Sequence changes in an antibody Fv against an HTH marR-type domain-containing protein

The target is an HTH marR-type domain-containing protein from Alphaproteobacteria, and the sequence shown may be only one domain of it.

Target sequence: MADLLDRVAQTSSRPRYAFMVLSLIAEIARPDGSAGPFILREGRTTLLRDWLCDALAPMGARDPKRLMLAEKVRLDLLSSGRAPAEPAAAQAVIAAEVHERIRKSGKTNLSRAVSELVQAGLVRRHYQGFRVDHQNRGAGRHAVYTLVGGARCLMGRSAAMHQPAPPGRSETRQGELRLN

Starting antibody Fv, heavy and light variable domains, each numbered sequentially from its first residue: VH: EVQLQESGPSLVKPSQTLSLTCSVTGDSITYNIRSWIRKFPGNKLEYMGYINFDGDTEYHPSLKSRISITRDTSKNQYYLQLNSVTTEDTATYYCARNLPKYWGQGTSVTVSS VL: DIVLTQSPATLSVTPGDSVSLSCRASQSVEANLHWYQQKSHESPRLLIKYADGRHSGIPSRFSGSGSGTDFTLSINSVETEDFGMYFCQQFFDDIYTFGGGTKLEIK

Here is the predicted structure of the unmutated complex.
């Protein structure tokens, strides 16, 4: 544990955040160390990256920064004509947009932290979706994060979370091609 | 202080295998990913691939059929093998760590008959 | 592969000028974009990491900006030691790629 935290600190400019990312991946990882691209939790399916962003978001409902964002969203929706006239509907739209903006901002921080963990040799990152044999649209790929190296020591926790099985091309197919 | 040093032949004949060694001091190759990068004449850089602590590798797709990156943790060294070389493989080869932020000095390799 | 297109290919300037170098990605790399300097007969040197993070020991006249697909390296008041090659590099996908480079040369 202490050695792992030190290794993260050697690579990351935000070692506490990077370690929290690593710990969250470990909490939901399958026995093979992989997580994503989807998380099934409490009957809801969420993308791994969205789930991580939500779990790492620091702002509670009464945080001044969140309240300032909500007011900005309200003004933006009014100026664009996108705010429903009914107050309850307007609040629902504002809350959804606030959530999405927080998630978008968090993805930048997450992306850097994951890249730092890859550089440290603690995470392998790959994307699954329509990448190859089709018209190369590219945009539909979703991240899978896999714990590797010393990071596997964090997997002593229960893997009780339910996830769709990862597409089968990650470990088995690559290994078979290499051995040939 | 982390230091990386490439070693190997400076001249290789076409169709042969290029073999290079990266010797590492001040650091253990069991941490962080370890990379090979080359610079062609004309100042074009190519990230060839990396090896992780557990031996997992990722290779540039154009090289995948003929590249191999391996390591020997007891010697704190890692290696590049590039099979079936042609004159187009003439380049300066670098070993590197992380991002990379640590680079070796580079070794110039010419493929010529 | 994610293609990085750098422009201009060559930039001729006088010391003291301020310049901007462009790197454009074929698809979003978010902030996973780095800048390197390479002088003749030297190994590349990391300048900017993660689009806008100046690496330790890099002078403050270097700065980076951008996200997604469009990135800029800025050099305020170019000094004679700044001439050389500049490369952008991405590591958003599993395989890292470099841009074709921009040569910064004395006018």
């Amino acid at each position: 544990m202490a050695d792992l935290l030190d290794r993260v600190a050697q690579t990351s400019s935000r070692p506490r955040y990077a370690f929290m990312v690593l710990s969250l991946i470990a909490e939901i990882a399958r026995p093979d160390g992989s997580a994503g691209p989807f998380i099934l939790r409490e009957g809801r399916t969420t993308l791994l990256r969205d789930w991580l962003c939500d779990a790492l978001a620091p702002m509670g409902a009464r945080d001044p920064k969140r309240l300032m964002l909500a007011e900005k969203v309200r003004l933006d929706l009014l100026s664009s004509g996108r705010a429903p006239a009914e107050p309850a509907a307007a609040q629902a739209v504002i809350a959804a947009e606030v959530h999405e903006r927080i998630r978008k901002s968090g993805k930048t921080n997450l992306s850097r932290a994951v890249s730092e963990l890859v550089q440290a040799g603690l995470v392998r990152r790959h994307y699954q979706g329509f990448r190859v044999d089709h018209q190369n649209r590219g945009a539909g790929r979703h991240a899978v994060y896999t714990l590797v190296g010393g990071a596997r020591c964090l997997m002593g926790r229960s893997a009780a979370m339910h996830q769709p099985a990862p597409p089968g091309r990650s470990e088995t197919r690559q290994g078979e091609l290499r051995l040939n | 202080e982390v230091q990386l040093q490439e070693s190997g032949p400076s001249l290789v004949k076409p169709s042969q295998t290029l073999s290079l060694t990266c010797s590492v001091t001040g650091d253990s190759i069991t941490y962080n990913i370890r990379s090979w990068i080359r610079k062609f004449p004309g100042n074009k850089l190519e990230y060839m691939g990396y090896i992780n602590f557990d031996g997992d590798t990722e290779y540039h797709p154009s090289l995948k059929s003929r590249i191999s990156i391996t390591r020997d943790t007891s010697k704190n060294q890692y290696y590049l093998q590039l099979n079936s070389v042609t004159t187009e493989d003439t380049a300066t080869y670098y070993c590197a760590r992380n991002l990379p932020k640590y680079w070796g000095q580079g070794t110039s390799v010419t493929v010529s008959s | 592969d994610i293609v990085l297109t750098q422009s201009p290919a060559t930039l001729s300037v006088t010391p003291g000028d301020s310049v901007s170098l462009s790197c454009r990605a074929s698809q979003s790399v978010e902030a996973n974009l780095h800048w390197y300097q390479q002088k003749s007969h030297e190994s590349p040197r990391l300048l900017i990491k993660y689009a806008d993070g100046r690496h330790s020991g890099i002078p403050s006249r270097f700065s980076g900006s951008g996200s997604g697909t469009d990135f800029t390296l800025s050099i305020n008041s170019v000094e004679t030691e700044d001439f050389g090659m500049y490369f952008c590099q991405q590591f958003f996908d599993d395989i890292y790629t470099f841009g074709g480079g921009t040569k910064l040369e004395i006018k």

All structures here are computer models, and every statement about stronger or weaker binding is a model's estimate from those predicted interfaces, not a laboratory measurement.

The first mutant combines heavy-chain D54Y/D56H with light-chain E30D/Y96W. In the starting design, heavy-chain Asp56 forms a salt bridge with target Arg124, and heavy-chain Asp54 sits loosely near Val148 and Gly149. Light-chain Glu30 pairs with target Arg49 and hydrogen-bonds to Ser111, while light-chain Tyr96 lightly meets Val118 and Gln119. The mutant is expected to be a much weaker binder, so the starting design remains the running best. The model gives no dependable placement for the new side chains. A likely contributor is the loss of negative charge opposite Arg124, though four replacements together cannot be separated.

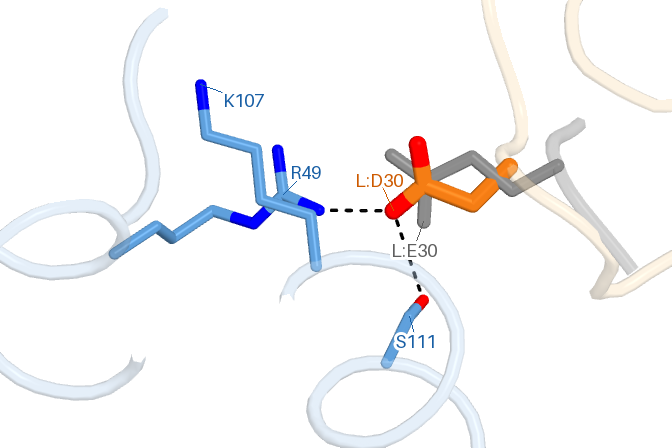
Light-chain E30D, with the old side chain in gray, the new one in orange and target residues Arg49, Lys107 and Ser111 in blue. Throughout, dashed lines are the polar contacts of just the one model drawn; the discussion ignores those that don't recur across predictions.

The next mutant carries a single replacement, light-chain F92D. Phe92 lies against target Tyr127, ring beside ring. With Asp there instead, the antibody is expected to be a much weaker binder, and the starting design is kept. No reliable pose is available to show where Asp92 goes. One plausible reading is that, in this design, a small charged group does not make up for the aromatic surface lost beside Tyr127.

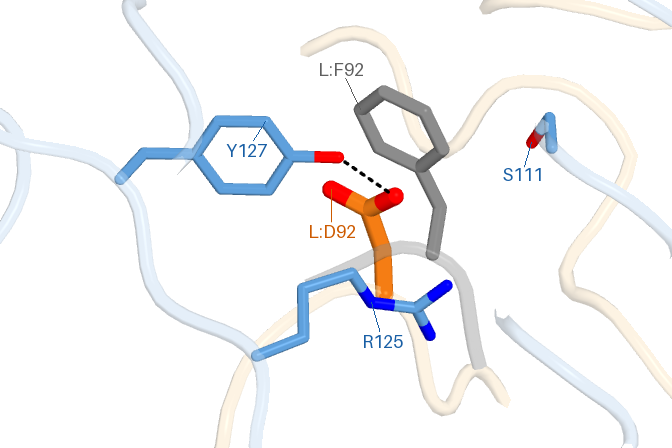
Light-chain F92D, shown with target residues Ser111, Arg125 and Tyr127.

Heavy-chain N52K/E58S and light-chain F91W/Y96L are then made together. Heavy-chain Asn52 is only loosely in contact with target Gly121 and Val148, whereas heavy-chain Glu58 makes a salt bridge with Arg124. Light-chain Phe91 rests on Ser115, and its backbone hydrogen-bonds to Arg125; light-chain Tyr96 again has light contact with Val118 and Gln119. This mutant, too, is expected to be a much weaker binder and is set aside. Its interface is not modelled with confidence. Serine cannot supply the charge that Glu58 offers Arg124, which may be part of the explanation, but the other three replacements could matter as much.

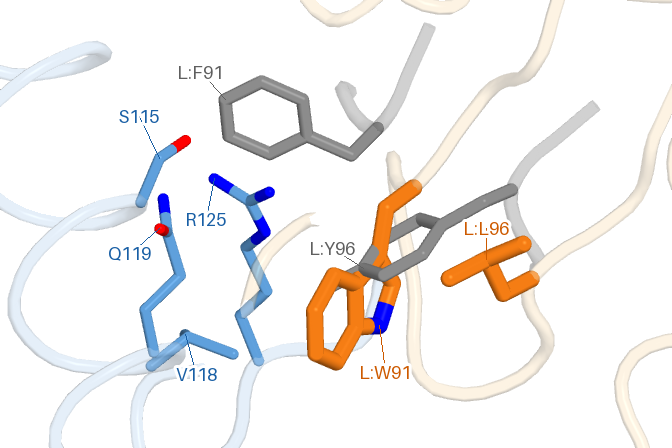
Light-chain F91W and Y96L, shown with target residues Ser115, Val118, Gln119 and Arg125.

Light-chain F91M tests position 91 by itself. The Phe91 it replaces rests on target Ser115, while the residue's backbone reaches Arg125 through a hydrogen bond. The mutant is expected to be a weaker binder, by a plain margin rather than a large one, so Phe91 stays. The contacts of Met91 cannot be read with any certainty. Methionine is also nonpolar but has no aromatic ring, so the loss of that flat surface is a reasonable suspect.

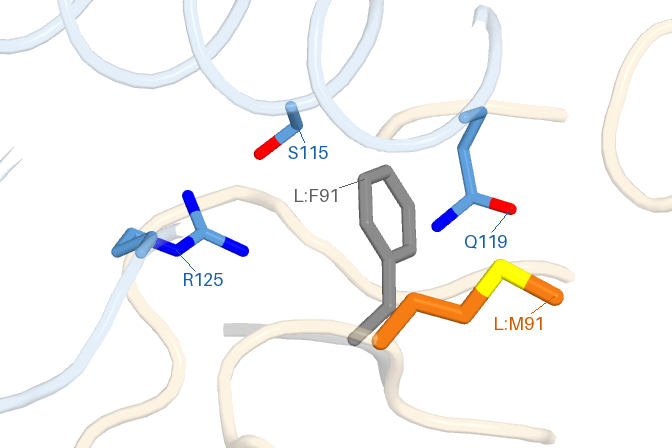
Light-chain F91M, shown with target residues Ser115, Gln119 and Arg125.

Another mutant joins heavy-chain I33N/L99H to light-chain E30L/F92Q. Heavy-chain Ile33 lies against target Gln119 and shares a backbone-to-backbone hydrogen bond with it; the backbone of heavy-chain Leu99 also hydrogen-bonds to Gln119. Light-chain Glu30 holds Arg49 and Ser111, and light-chain Phe92 covers Tyr127. Much weaker binding is expected, and the running best is unchanged. The predicted pose is too uncertain to list new contacts. Leucine at light-chain position 30 removes the charge facing Arg49, one probable loss among several that cannot be told apart.

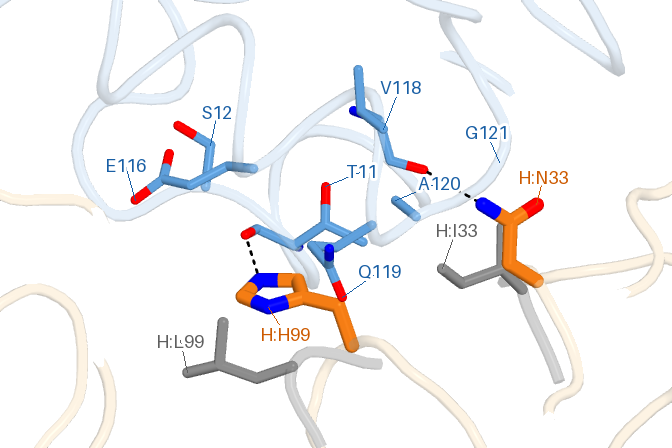
Heavy-chain I33N and L99H, shown with target residues Thr11, Ser12, Glu116, Val118, Gln119, Ala120 and Gly121.

Heavy-chain Y50W/Y59W/L99F and light-chain N32Y come next as one mutant. Heavy-chain Tyr50 has slight contact with target Arg124, and heavy-chain Tyr59 has no lasting contact with the target. The backbone of heavy-chain Leu99 bonds to Gln119, and light-chain Asn32 hydrogen-bonds to Ser111 and Ser115. The mutant is expected to be a much weaker binder, and the starting design stands. With no trustworthy pose, the cause remains open. All four new side chains are larger than the old ones, so crowding is a fair guess.

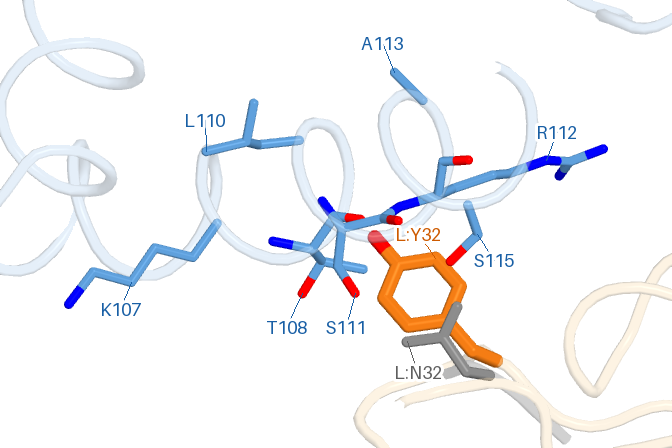
Light-chain N32Y, with the mutant laid onto the earlier design's pose, near target residues Lys107, Thr108, Leu110, Ser111, Arg112, Ala113 and Ser115.

Light-chain D94F replaces an acid that lies against target His126. This mutant is expected to be a stronger binder than the starting design, and it becomes the running best. Phe94 itself makes no steady contact with the target. The changes appear elsewhere: light-chain Tyr50 gains a hydrogen bond to Gln119, light-chain Asp93 now rests on Tyr127, and the backbone bond from heavy-chain Leu99 to Gln119 disappears. These shifts do not clearly explain the predicted gain.

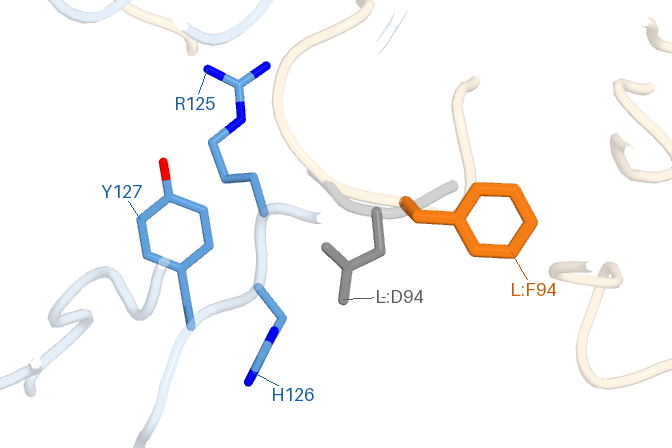
Light-chain D94F, shown with target residues Arg125, His126 and Tyr127.

With Phe94 in place, light-chain F91Y is tried. In the running best, Phe91 lies against target Val118 and Gln119, and its backbone hydrogen-bonds to Arg125. The mutant is expected to be a much weaker binder, so it is not carried forward. Yet Tyr91 keeps all of those contacts. Heavy-chain Glu58 even gains a salt bridge with Arg124, although heavy-chain Ile33 loses its side-chain contact with Gln119. The contact list therefore does not account for the size of the drop; the added polar hydroxyl in a partly nonpolar site is only a possible cause.

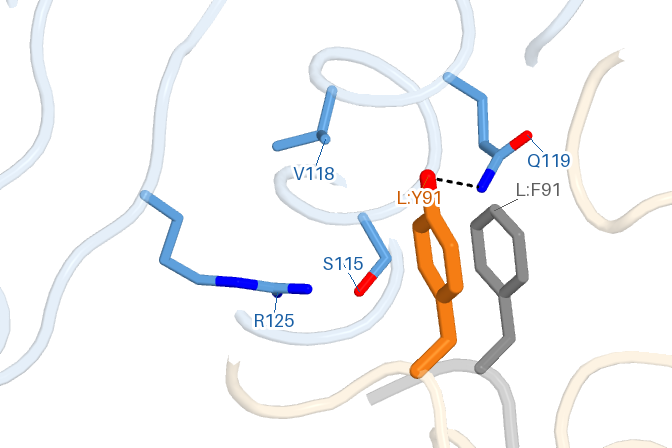
Light-chain F91Y, shown with target residues Ser115, Val118, Gln119 and Arg125.

Heavy-chain I29N changes a residue with no steady target contact in the running best. The mutant is expected to be a stronger binder, and Asn29 is carried forward. Its side chain hydrogen-bonds to the backbone of target Gln10 and to Thr11. Nearby, heavy-chain Asp54 exchanges a hydrogen bond to the backbone of Gly149 for a salt bridge with Arg7, heavy-chain Asp56 takes up a bond to that Gly149 backbone, and heavy-chain Glu58 reaches His126. The backbone bond from heavy-chain Thr30 to Arg7 is lost. A polar amide probably suits this spot better than a greasy side chain that touches nothing.

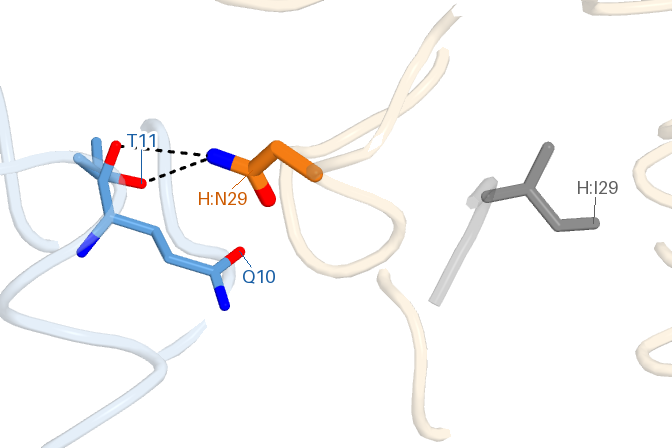
Heavy-chain I29N, with the old binder laid onto the new pose, near target residues Gln10 and Thr11.

Heavy-chain I33F puts a ring where Ile33 lies against target Gln119 and shares a backbone-to-backbone hydrogen bond with it. Much weaker binding is expected, and Ile33 is retained. Phe33 keeps both contacts and adds Val118. However, three hydrogen bonds vanish around it: heavy-chain Tyr31 to Asp3, heavy-chain Asn32 to Thr11, and heavy-chain Asn52 to the backbone of Gly121. The larger side chain may be disturbing its neighbors, giving up more than it gains.

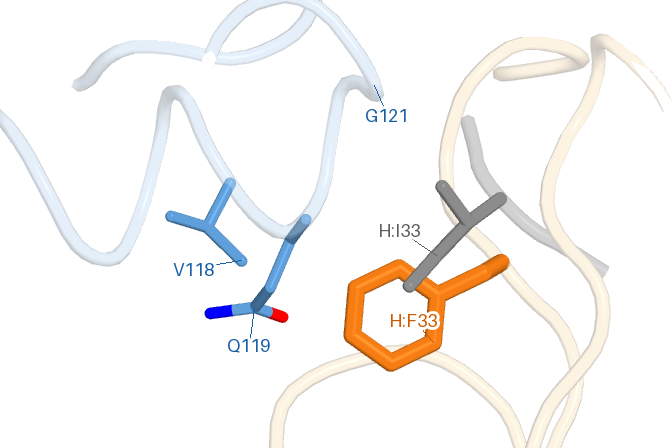
Heavy-chain I33F, shown with target residues Val118, Gln119 and Gly121.

At light-chain position 32, N32L removes an amide that hydrogen-bonds to target Ser111 and Ser115. The mutant is expected to bind about as well as the running best, which is left as it was. Leu32 gives up both hydrogen bonds and settles against Ser111 instead. That nonpolar contact may roughly offset the lost polar ones.

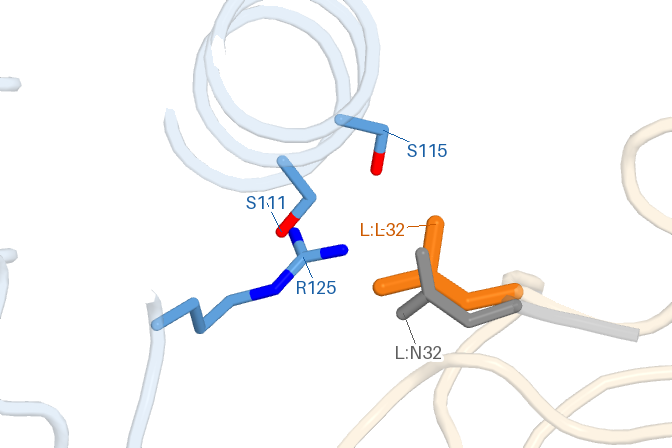
Light-chain N32L, shown with target residues Ser111, Ser115 and Arg125.

Four heavy-chain replacements follow together: N29E/I33P/N52T/D54E. Asn29 bonds to the backbone of target Gln10 and to Thr11, and Ile33 engages Gln119. Asn52 touches Gly121 and hydrogen-bonds to its backbone. Asp54 forms a salt bridge with Arg7, lies against Gly149 and bonds to the backbone of Gly150. The mutant is expected to be a much weaker binder and is dropped. Glu54 reproduces every contact of Asp54, but Glu29 and Thr52 hold nothing steadily. Pro33 touches Gln119, Ala120 and Gly121 without the backbone bond. The lost hydrogen bonds offer a likely explanation, though not one that singles out any replacement.

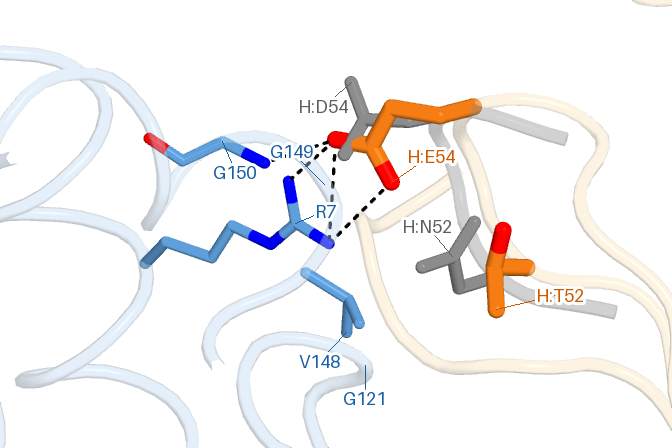
Heavy-chain D54E and N52T, shown with target residues Arg7, Gly121, Val148, Gly149 and Gly150.

Heavy-chain N98G removes a side chain that touches and hydrogen-bonds to target Gln119. Predicted binding is essentially unchanged, and the running best keeps Asn98. Gly98 has only slight contact with Gln119, but the side chain of heavy-chain Asn32 now bonds to the backbone of that same residue. This new bond may compensate for the one removed.

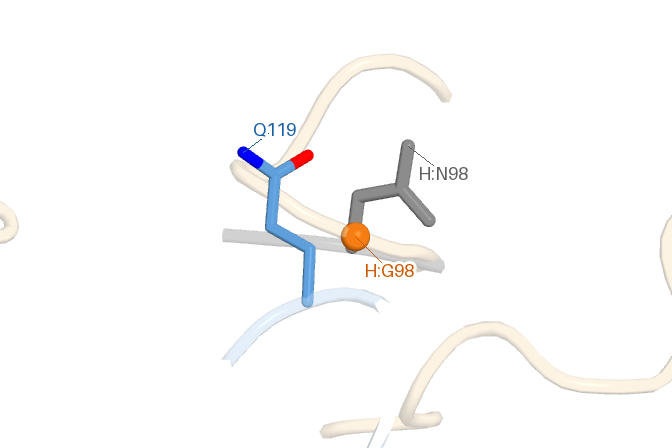
Heavy-chain N98G, shown with target residue Gln119.

Heavy-chain F53Y/D56E/N98G and light-chain F92D are now combined. Heavy-chain Phe53 lightly meets target Arg7, heavy-chain Asp56 bonds to the backbone of Gly149, and heavy-chain Asn98 engages Gln119. Light-chain Phe92 lies on Tyr127, with its backbone bonded to Arg125. This mutant is expected to be a stronger binder, and all four replacements enter the running best. Tyr53 rests more firmly on Arg7. Glu56 keeps the Gly149 bond and adds a salt bridge with Arg152. Asp92 stays against Tyr127, hydrogen-bonds to it and forms a salt bridge with Arg125. Added negative charge near two arginines plausibly helps, but the shares of the replacements are unresolved; N98G alone made little predicted difference.

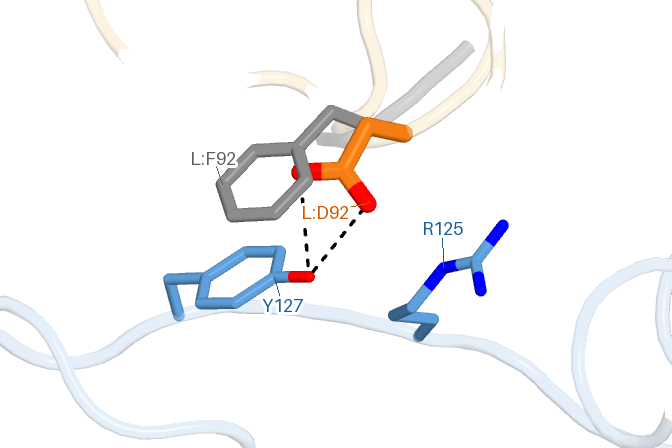
Light-chain F92D in the combined mutant, shown with target residues Arg125 and Tyr127.

Heavy-chain Y53I/E56Y and light-chain Y50D/D93Y form another group. Heavy-chain Tyr53 lies on target Arg7, and heavy-chain Glu56 holds Arg152 and the backbone of Gly149. Light-chain Tyr50 covers Arg112 and Ser115, while light-chain Asp93 touches Tyr127 and forms a salt bridge with Arg141. The mutant is expected to be a much weaker binder, so none of the four is kept. The model cannot place it confidently. Two acids facing arginines have become neutral tyrosines, a probable but unisolated cause.

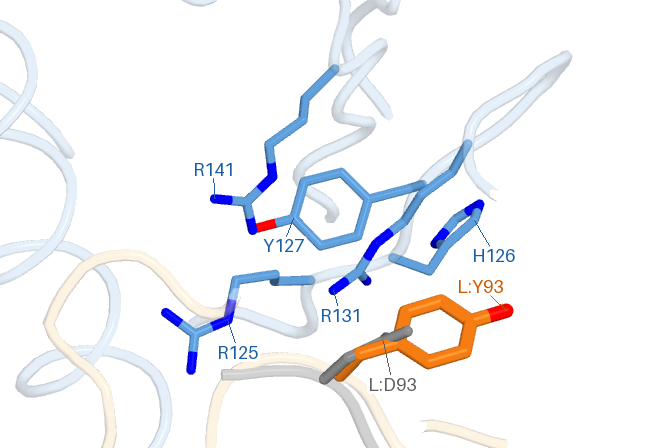
Light-chain D93Y, shown with target residues Arg125, His126, Tyr127, Arg131 and Arg141.

Light-chain D93E lengthens the acid that touches target Tyr127 and pairs with Arg141. No real change in binding is expected, and Asp93 remains. Glu93 retains both contacts and also reaches Arg131, to which light-chain Gln27 now hydrogen-bonds. Meanwhile heavy-chain Glu58 loses its bond to His126. Keeping the negative charge probably matters more here than its exact reach.

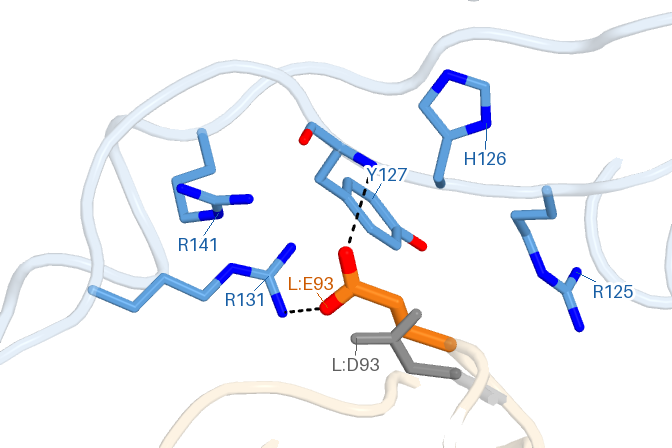
Light-chain D93E, shown with target residues Arg125, His126, Tyr127, Arg131 and Arg141.

Heavy-chain T57M/G98Q and light-chain Y50P/F91Q are made together. Heavy-chain Thr57 and Gly98 have only slight contact with target Arg124 and Gln119, respectively. Light-chain Tyr50 lies on Arg112 and Ser115; light-chain Phe91 rests on Ser115, with its backbone bonded to Arg125. The mutant is expected to be a much weaker binder, leaving the running best in place. Its new contacts are not predicted reliably. Losing two aromatic side chains at once is a likely factor, though the group does not isolate it.

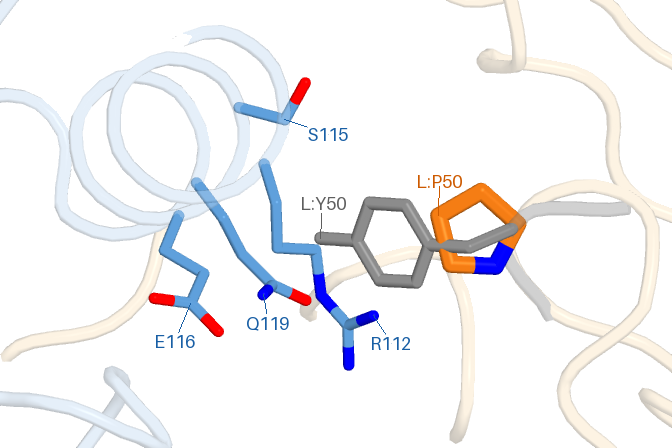
Light-chain Y50P, with the mutant laid onto the earlier design's pose, near target residues Arg112, Ser115, Glu116 and Gln119.

The overall best design is therefore the one carrying heavy-chain I29N/F53Y/D56E/N98G and light-chain F92D/D94F, and it is expected to be a much stronger binder than the starting antibody.

Final design: VH: EVQLQESGPSLVKPSQTLSLTCSVTGDSNTYNIRSWIRKFPGNKLEYMGYINYDGETEYHPSLKSRISITRDTSKNQYYLQLNSVTTEDTATYYCARGLPKYWGQGTSVTVSS VL: DIVLTQSPATLSVTPGDSVSLSCRASQSVEANLHWYQQKSHESPRLLIKYADGRHSGIPSRFSGSGSGTDFTLSINSVETEDFGMYFCQQFDDFIYTFGGGTKLEIK

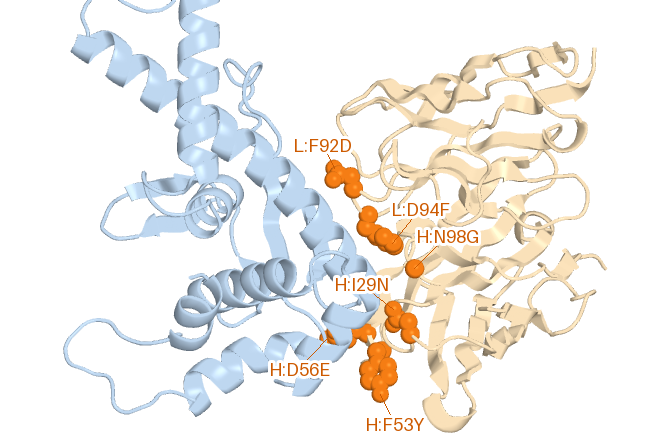
The whole final complex, with the target in pale blue, the binder in pale orange and the side chains that differ from the start as orange spheres.

For this target, the predictions favor acids set against its many arginines. In the final model, heavy-chain Asp54, Glu56 and Glu58 face Arg7, Arg152 and Arg124, while light-chain Glu30, Asp92 and Asp93 face Arg49, Arg125 and Arg141. Light-chain position 93 accepts either Asp or Glu. Position 92 depends on its surroundings: Asp alone is unfavorable in the starting design but is part of a favorable group later.

The predictions also favor light-chain Phe91, since both Met and Tyr are unfavorable there as single replacements, and heavy-chain Ile33 beside Gln119, where even Phe is unfavorable. Asn at heavy-chain position 29 and Phe at light-chain position 94 are each favored alone, the latter without a clear contact to explain it. Light-chain Tyr50 looks worth keeping, although its replacements were only tested in groups. Light-chain position 32 and heavy-chain position 98 tolerate the single changes tried, Leu and Gly.

What to avoid, on these predictions, is neutralizing the acids that face arginines, altering Phe91 or enlarging Ile33. A preserved contact list is no guarantee either, as light-chain F91Y shows.